Student: The target is an HMA domain-containing protein from Bacteroidota.

Target sequence: MEALEVKNVKCGGCVDAIKNGLAELDGIDVKNIDIPTGKLEFESNGTTPLDKVKEKLDNLGYPANS

Starting minibinder: SLSLPSPAEVAALEASLAELVKKGKLNAARNIMENFIRDMPADYATGTLVNSFFRLHRAGVLGERKEPFMRVVSEVVKAKRAAA

Backbone model:
Amino acid sequence: MEALEVKNVKCGGCVDAIKNGLAELDGIDVKNIDIPTGKLEFESNGTTPLDKVKEKLDNLGYPANS
Amino acid sequence: SLSLPSPAEVAALEASLAELVKKGKLNAARNIMENFIRDMPADYATGTLVNSFFRLHRAGVLGERKEPFMRVVSEVVKAKRAAA
């Protein structure tokens, strides 16, 4: 189980947008997005490196804290 | 006060975007997205446009223009947040 803190997650629409965007990445399985904290929990099989996950999030408008 | 679009208004936007993207008119698509979100809160605008993008993608209407159109969507949502 891996985790990132993601900025700007304020509503259910934001959660859907993140899930839809990350579903395009190979080997990434989103498990939870917590709105109050911005905590994104996911499993990775190693096919897509963490840097690509962070890049995708930035392009969607939900940058991860480094 | 908040200015939030109805589901019908979002669907009309998506229909207009589909037509413009099919014709390669990405600057026009940018303009209608910017106008649509002008009075929306930035967090809601981001979710709205990104979800509309993925609905269009799943409908199969973007074709080879998926990536350039996503780049336009990304630029519009980033600009909206920077102005917030």

Tutor: Every structure and binding outcome here comes from computation rather than experiment.

Student: What happens with D43I and K78R? The binder's Asp43 rests against target Lys10, and its Lys78 forms a salt bridge with target Asp58.

Tutor: The modelled interaction gets weaker, so the starting sequence remains the working design. No reliable pose emerges to explain why. Isoleucine removes a negative charge beside target Lys10, which may matter, but either substitution could be responsible.

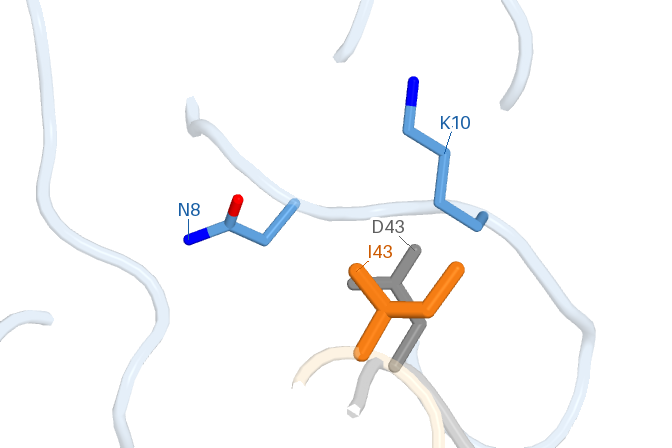
D43I beside target Asn8 and Lys10, with the old side chain gray, the new one orange and target residues blue. In every panel, a dashed line is a polar contact in that particular model; only those that persist from model to model count as bonds in the text.

Student: And D43Q with F54L? Binder Asp43 meets target Lys10, while Phe54 covers the target's Asn20, Gly21, Glu24 and Leu60.

Tutor: This also weakens the modelled interaction, leaving the binder's placement uncertain. Target Gly21 has no side chain, so a flat ring may cover that stretch of helix better than leucine can.

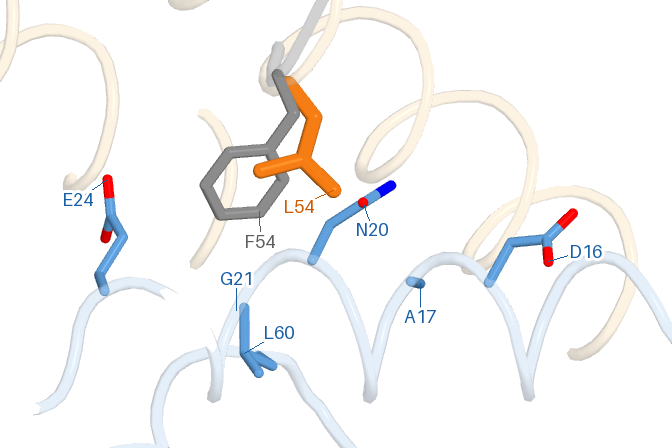
F54L laid onto the earlier pose, with target Asp16, Asn20, Gly21, Glu24 and Leu60.

Student: What about S74L and R81S? Binder Ser74 hydrogen-bonds to the target backbone at Asn59, and Arg81 does so at Gly61 while touching target Asn8.

Tutor: The modelled interaction is weaker, with no dependable pose. Leucine's side chain cannot hydrogen-bond and serine is much shorter than arginine, so those backbone contacts may be lost.

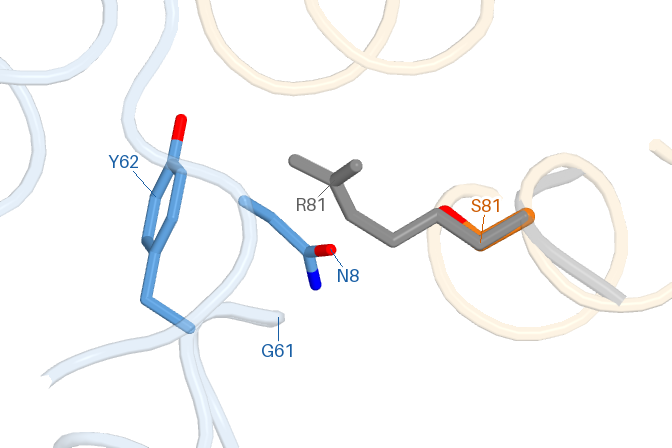
R81S laid onto the earlier pose, with target Asn8, Gly61 and Tyr62.

Student: How do D43R and S74N fare, replacing the binder residues that meet target Lys10 and Asn59?

Tutor: They give a weaker modelled interaction, and the working design stays. The complex is too uncertain to read contacts from, though arginine beside target Lys10 would plausibly bring like charges together.

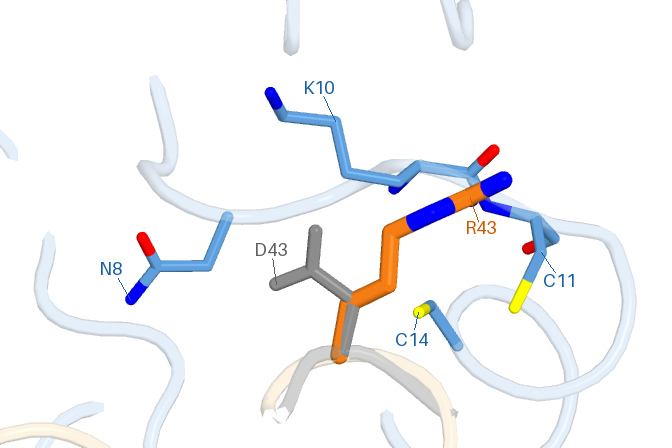
D43R laid onto the earlier pose, with target Asn8, Lys10, Cys11 and Cys14.

Student: And V50W with R81W? Binder Val50 touches target Ala17, and Arg81 meets target Asn8 and Gly61.

Tutor: The modelled interaction gets much stronger, and both substitutions enter the working design. Trp50, on the binder's third helix, keeps target Ala17 and reaches Leu60, packing against it and hydrogen-bonding to its backbone. Trp81, on the fourth helix, keeps target Asn8 but lacks the bond to Gly61, and binder Asn51 loses its hold on target Ala17. Tryptophan offers a broad nonpolar face and a ring NH donor, which probably outweigh those losses, though the credit belongs to the pair.

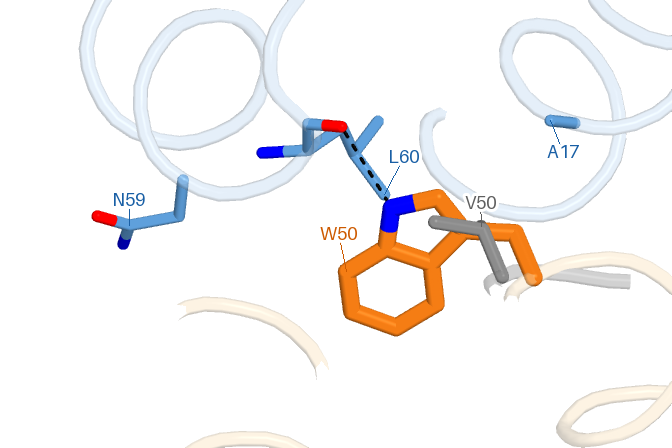
V50W with target Ala17, Asn59 and Leu60.

Student: What do Y44E and T46V do? Binder Tyr44 only grazes target Cys11, and Thr46 lies against target Tyr62.

Tutor: They strengthen the modelled interaction, and both carry forward. Their own contacts stay much the same. Elsewhere, binder Trp81 gains packing and a backbone hydrogen bond at target Gly61, while Lys78 loses a hydrogen bond to target Asn59. Nonpolar valine may suit the target's tyrosine ring better, but its effect cannot be separated from the glutamate's.

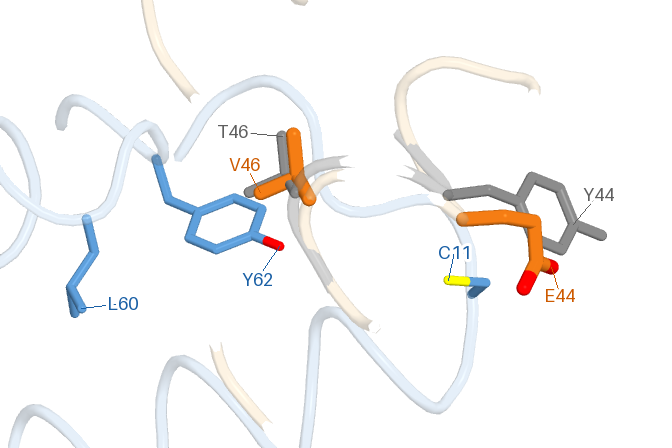
T46V and Y44E with target Cys11, Leu60 and Tyr62.

Student: Suppose the variant has V46T and W81N. Binder Val46 sits on target Tyr62, and Trp81 on target Asn8 and Gly61.

Tutor: Then the modelled interaction weakens, and neither is kept. Thr46 still meets target Tyr62, and binder Lys78 regains its bond to target Asn59. Asn81 keeps the backbone bond to target Gly61 but loses the ring's packing, suggesting that this position benefits from bulk too.

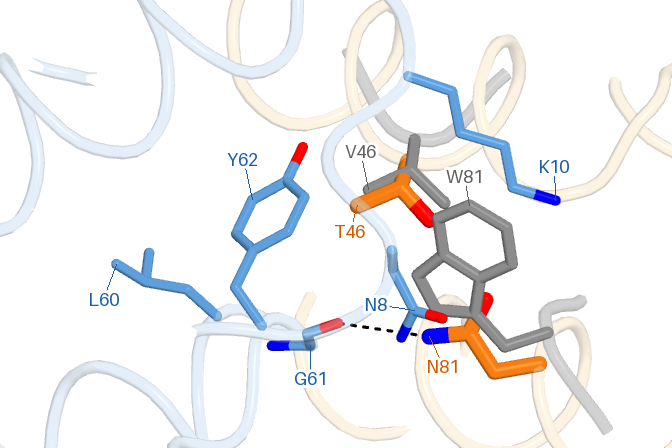
W81N and V46T with target Asn8, Lys10, Leu60, Gly61 and Tyr62.

Student: What about G47A and W81R? Binder Gly47 skims target Gly13, Cys14 and Tyr62, while Trp81 covers target Asn8 and Gly61.

Tutor: The modelled interaction comes out weaker than the working design's. Ala47 packs against target Gly13. Arg81 retains target Asn8 and the backbone bond to Gly61, but no longer packs against that glycine. The added methyl may crowd a close approach, or the missing ring may be the cost.

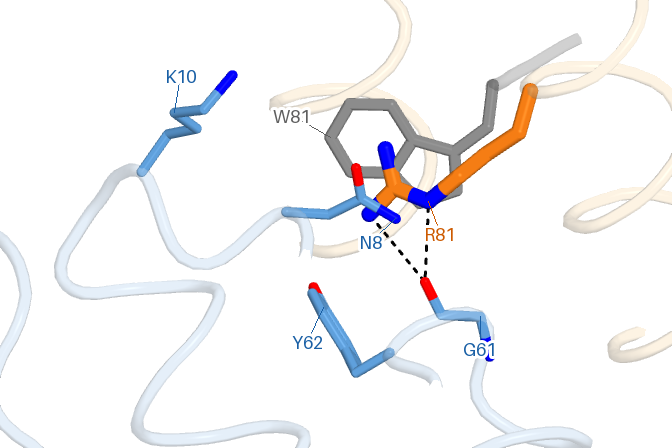
W81R with target Asn8, Lys10, Gly61 and Tyr62.

Student: And W50V with W81R? Binder Trp50 holds target Ala17 and Leu60, and Trp81 holds target Asn8 and Gly61.

Tutor: The modelled interaction gets much weaker, so both tryptophans stay. Val50 reaches only target Ala17, and Arg81 again lacks packing at target Gly61. Binder Asn51 gains backbone bonds to target Gly13 and Ala17 without making up the difference. Since W81R costs less alongside G47A, losing the contact with target Leu60 probably matters considerably.

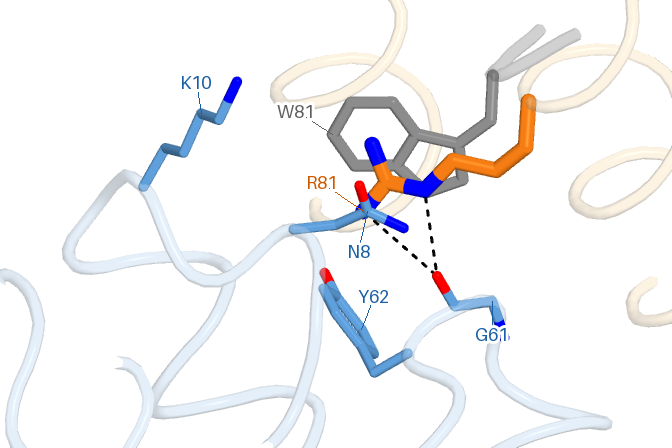
W81R near target Asn8, Lys10, Gly61 and Tyr62.

Student: How about F54V and M70E? Binder Phe54 spans target Asn20, Gly21 and Glu24, while Met70 brushes target Glu24, Lys56 and Leu60.

Tutor: A much weaker modelled interaction results, and the pair is dropped. Val54 reaches only target Asn20, to which binder Arg58 now hydrogen-bonds. Glu70 forms a salt bridge with target Lys56 but also sits near target Glu24. Lost coverage and charge repulsion could both contribute.

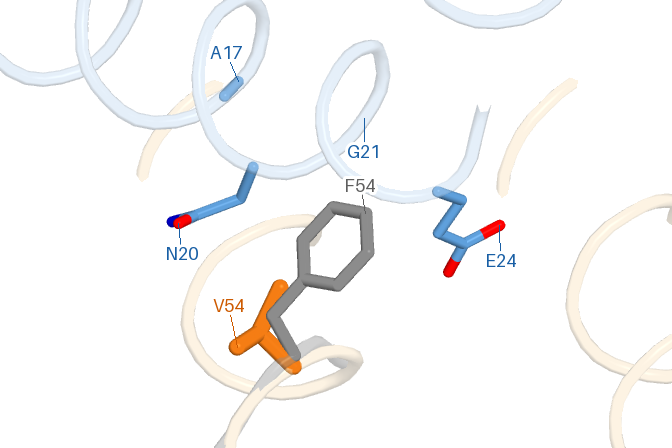
F54V with target Ala17, Asn20, Gly21 and Glu24.

Student: What follows from E44L and F54T? Binder Glu44 hardly reaches target Cys11, and Phe54 lies across the target helix around Gly21.

Tutor: The modelled interaction weakens sharply, and the working design stands. There is no trustworthy pose, but small, polar threonine would be expected to replace an aromatic face poorly. E44L may contribute too.

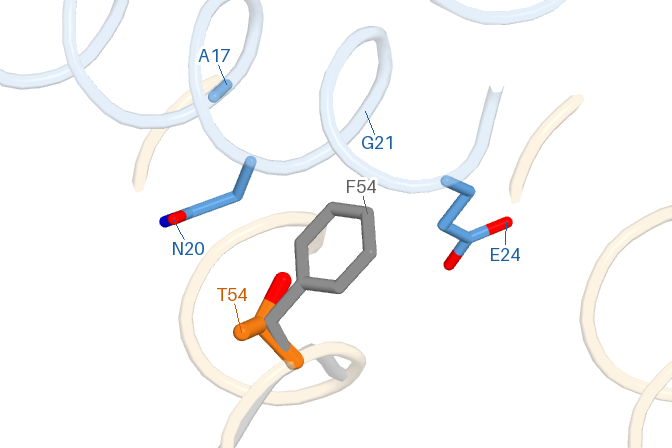
F54T with target Ala17, Asn20, Gly21 and Glu24.

Student: And K66H with S74T? Binder Lys66 forms a salt bridge with target Glu24, and Ser74 bonds to the backbone of target Asn59.

Tutor: Together they make the modelled interaction much weaker, so neither stays. His66 hydrogen-bonds to target Glu24, while Thr74 keeps the backbone bond and adds packing against target Asn59. Histidine is mostly neutral, so the lost charge pairing is a plausible cause, although threonine's extra methyl might also fit awkwardly.

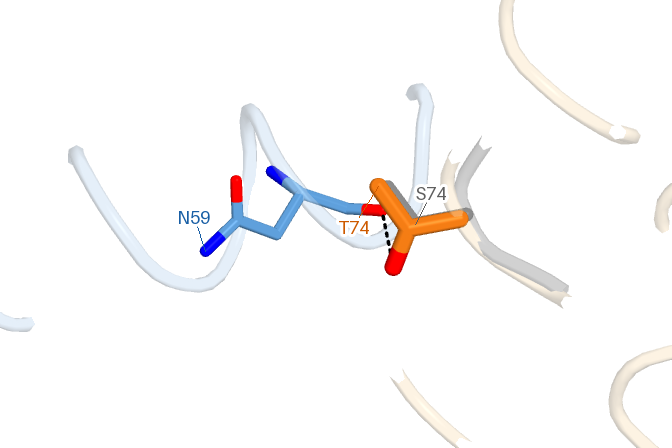
S74T with target Asn59.

Student: What about W50I and F54R? Binder Trp50 meets target Ala17 and Leu60, and Phe54 meets target Asn20, Gly21 and Glu24.

Tutor: The modelled interaction is far weaker, and the variant is set aside with no credible pose. Replacing both rings, a helical turn apart, probably dismantles the binder's main nonpolar patch.

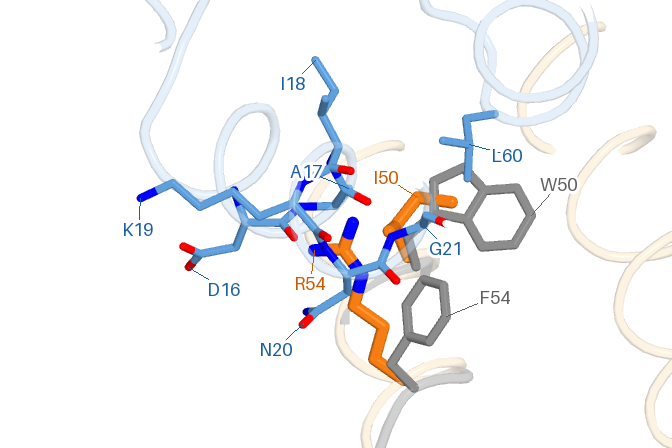
F54R and W50I laid onto the earlier pose, with target Asp16 through Gly21 and Leu60.

Student: How do L2P and I32L fare? Leu2 is in a binder loop and Ile32 in its second helix, neither in steady contact with the target.

Tutor: The modelled interaction gets stronger, and both join the working design. The new residues make no lasting target contact either, so contacts do not explain the gain. An effect on the binder's own fold is possible.

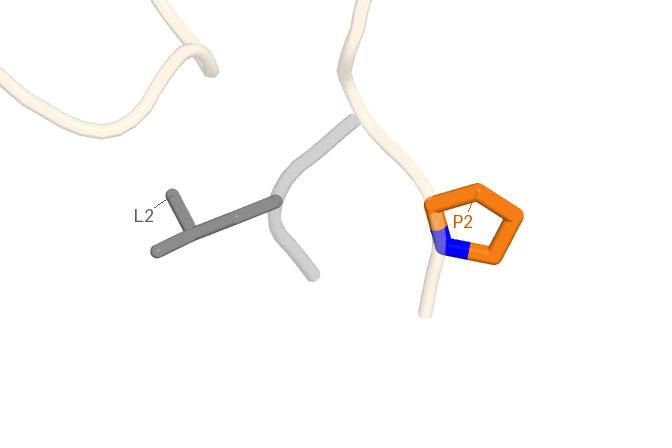
L2P with the old binder laid onto the new pose and no target residue close enough to draw.

Student: And V46M with N51H? Binder Val46 rests on target Tyr62, while Asn51 lightly touches target Gly13, Asp16, Ala17 and Asn20.

Tutor: That pair weakens the modelled interaction and is not kept. Met46 reaches target Gly61 as well as Tyr62, and His51 has no stable contact. Binder Trp81 trades its hold on target Gly61 for packing against Lys10, and binder Lys66 comes near the like-charged target Lys56. The longer methionine may compete with Trp81 for space.

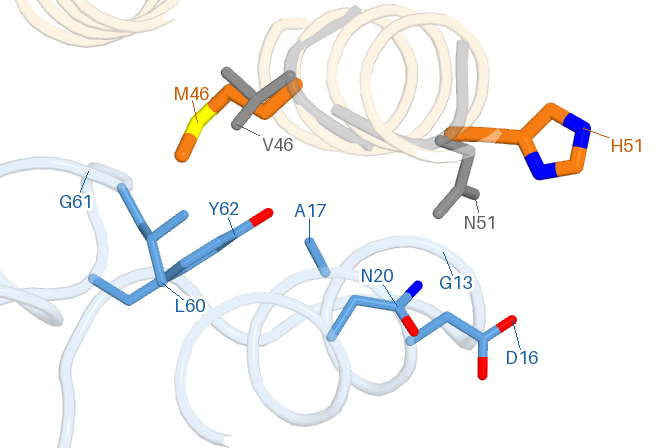
V46M and N51H with target Gly13, Asp16, Ala17, Asn20 and Leu60 through Tyr62.

Student: What about R58K and W81R? Binder Arg58 just reaches target Asn20, and Trp81 lies against target Asn8 and Gly61.

Tutor: The modelled interaction gets weaker. Lys58 hydrogen-bonds to target Asn20, while Arg81 keeps target Asn8 and the bond to Gly61 but loses the packing there. Every variant replacing Trp81 shares that loss, which suggests the ring helps, though each carries another substitution.

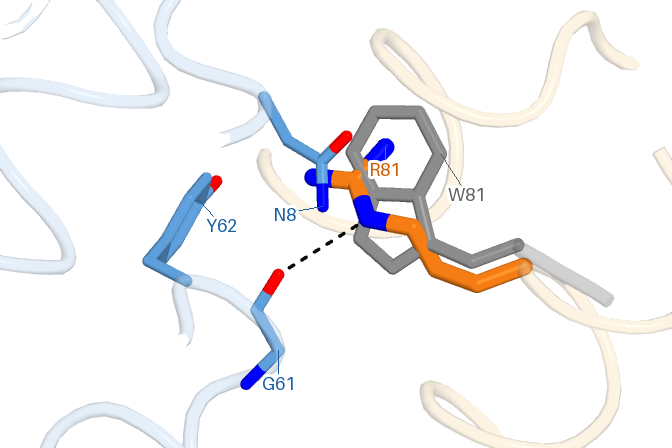
W81R with target Asn8, Gly61 and Tyr62.

Student: Which design comes out best overall?

Tutor: The working design with L2P, I32L, Y44E, T46V, V50W and R81W. Its modelled interaction is much stronger than at the start, and its interface is predicted with confidence.

Final sequence: SPSLPSPAEVAALEASLAELVKKGKLNAARNLMENFIRDMPADEAVGTLWNSFFRLHRAGVLGERKEPFMRVVSEVVKAKWAAA

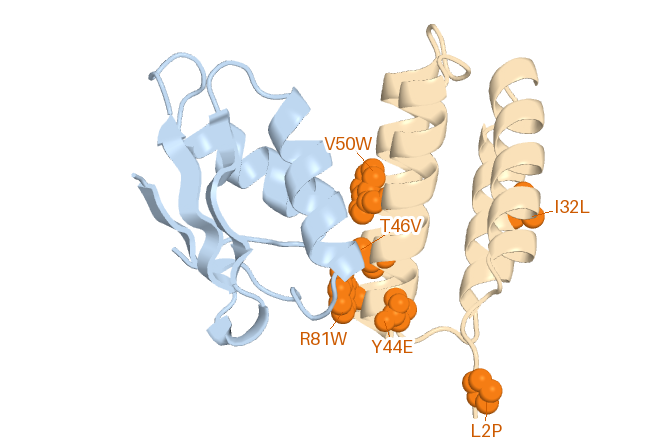
The whole final complex, with the target pale blue, the binder pale orange and side chains that differ from the start as orange spheres.

Student: So what does this target want from a binder?

Tutor: Substitutions come in pairs here, so preferences at single positions are inferences. The predictions favor large aromatic side chains over the target's small residues: Trp50 across target Ala17 and Leu60, Phe54 over target Asn20 and Gly21, and Trp81 against the target's loop residues Asn8 and Gly61. Both tryptophans also hydrogen-bond to the target backbone.

Around them, the predictions favor compact Val46 on target Tyr62, small polar Ser74 at the backbone of target Asn59, and complementary charges: Asp43 by target Lys10, Lys66 with target Glu24, and Lys78 with target Asp58.

They disfavor replacing the rings with smaller or charged side chains, adding bulk at binder positions 46 and 47, giving up the salt bridge at binder position 66, and placing an acid near target Glu24.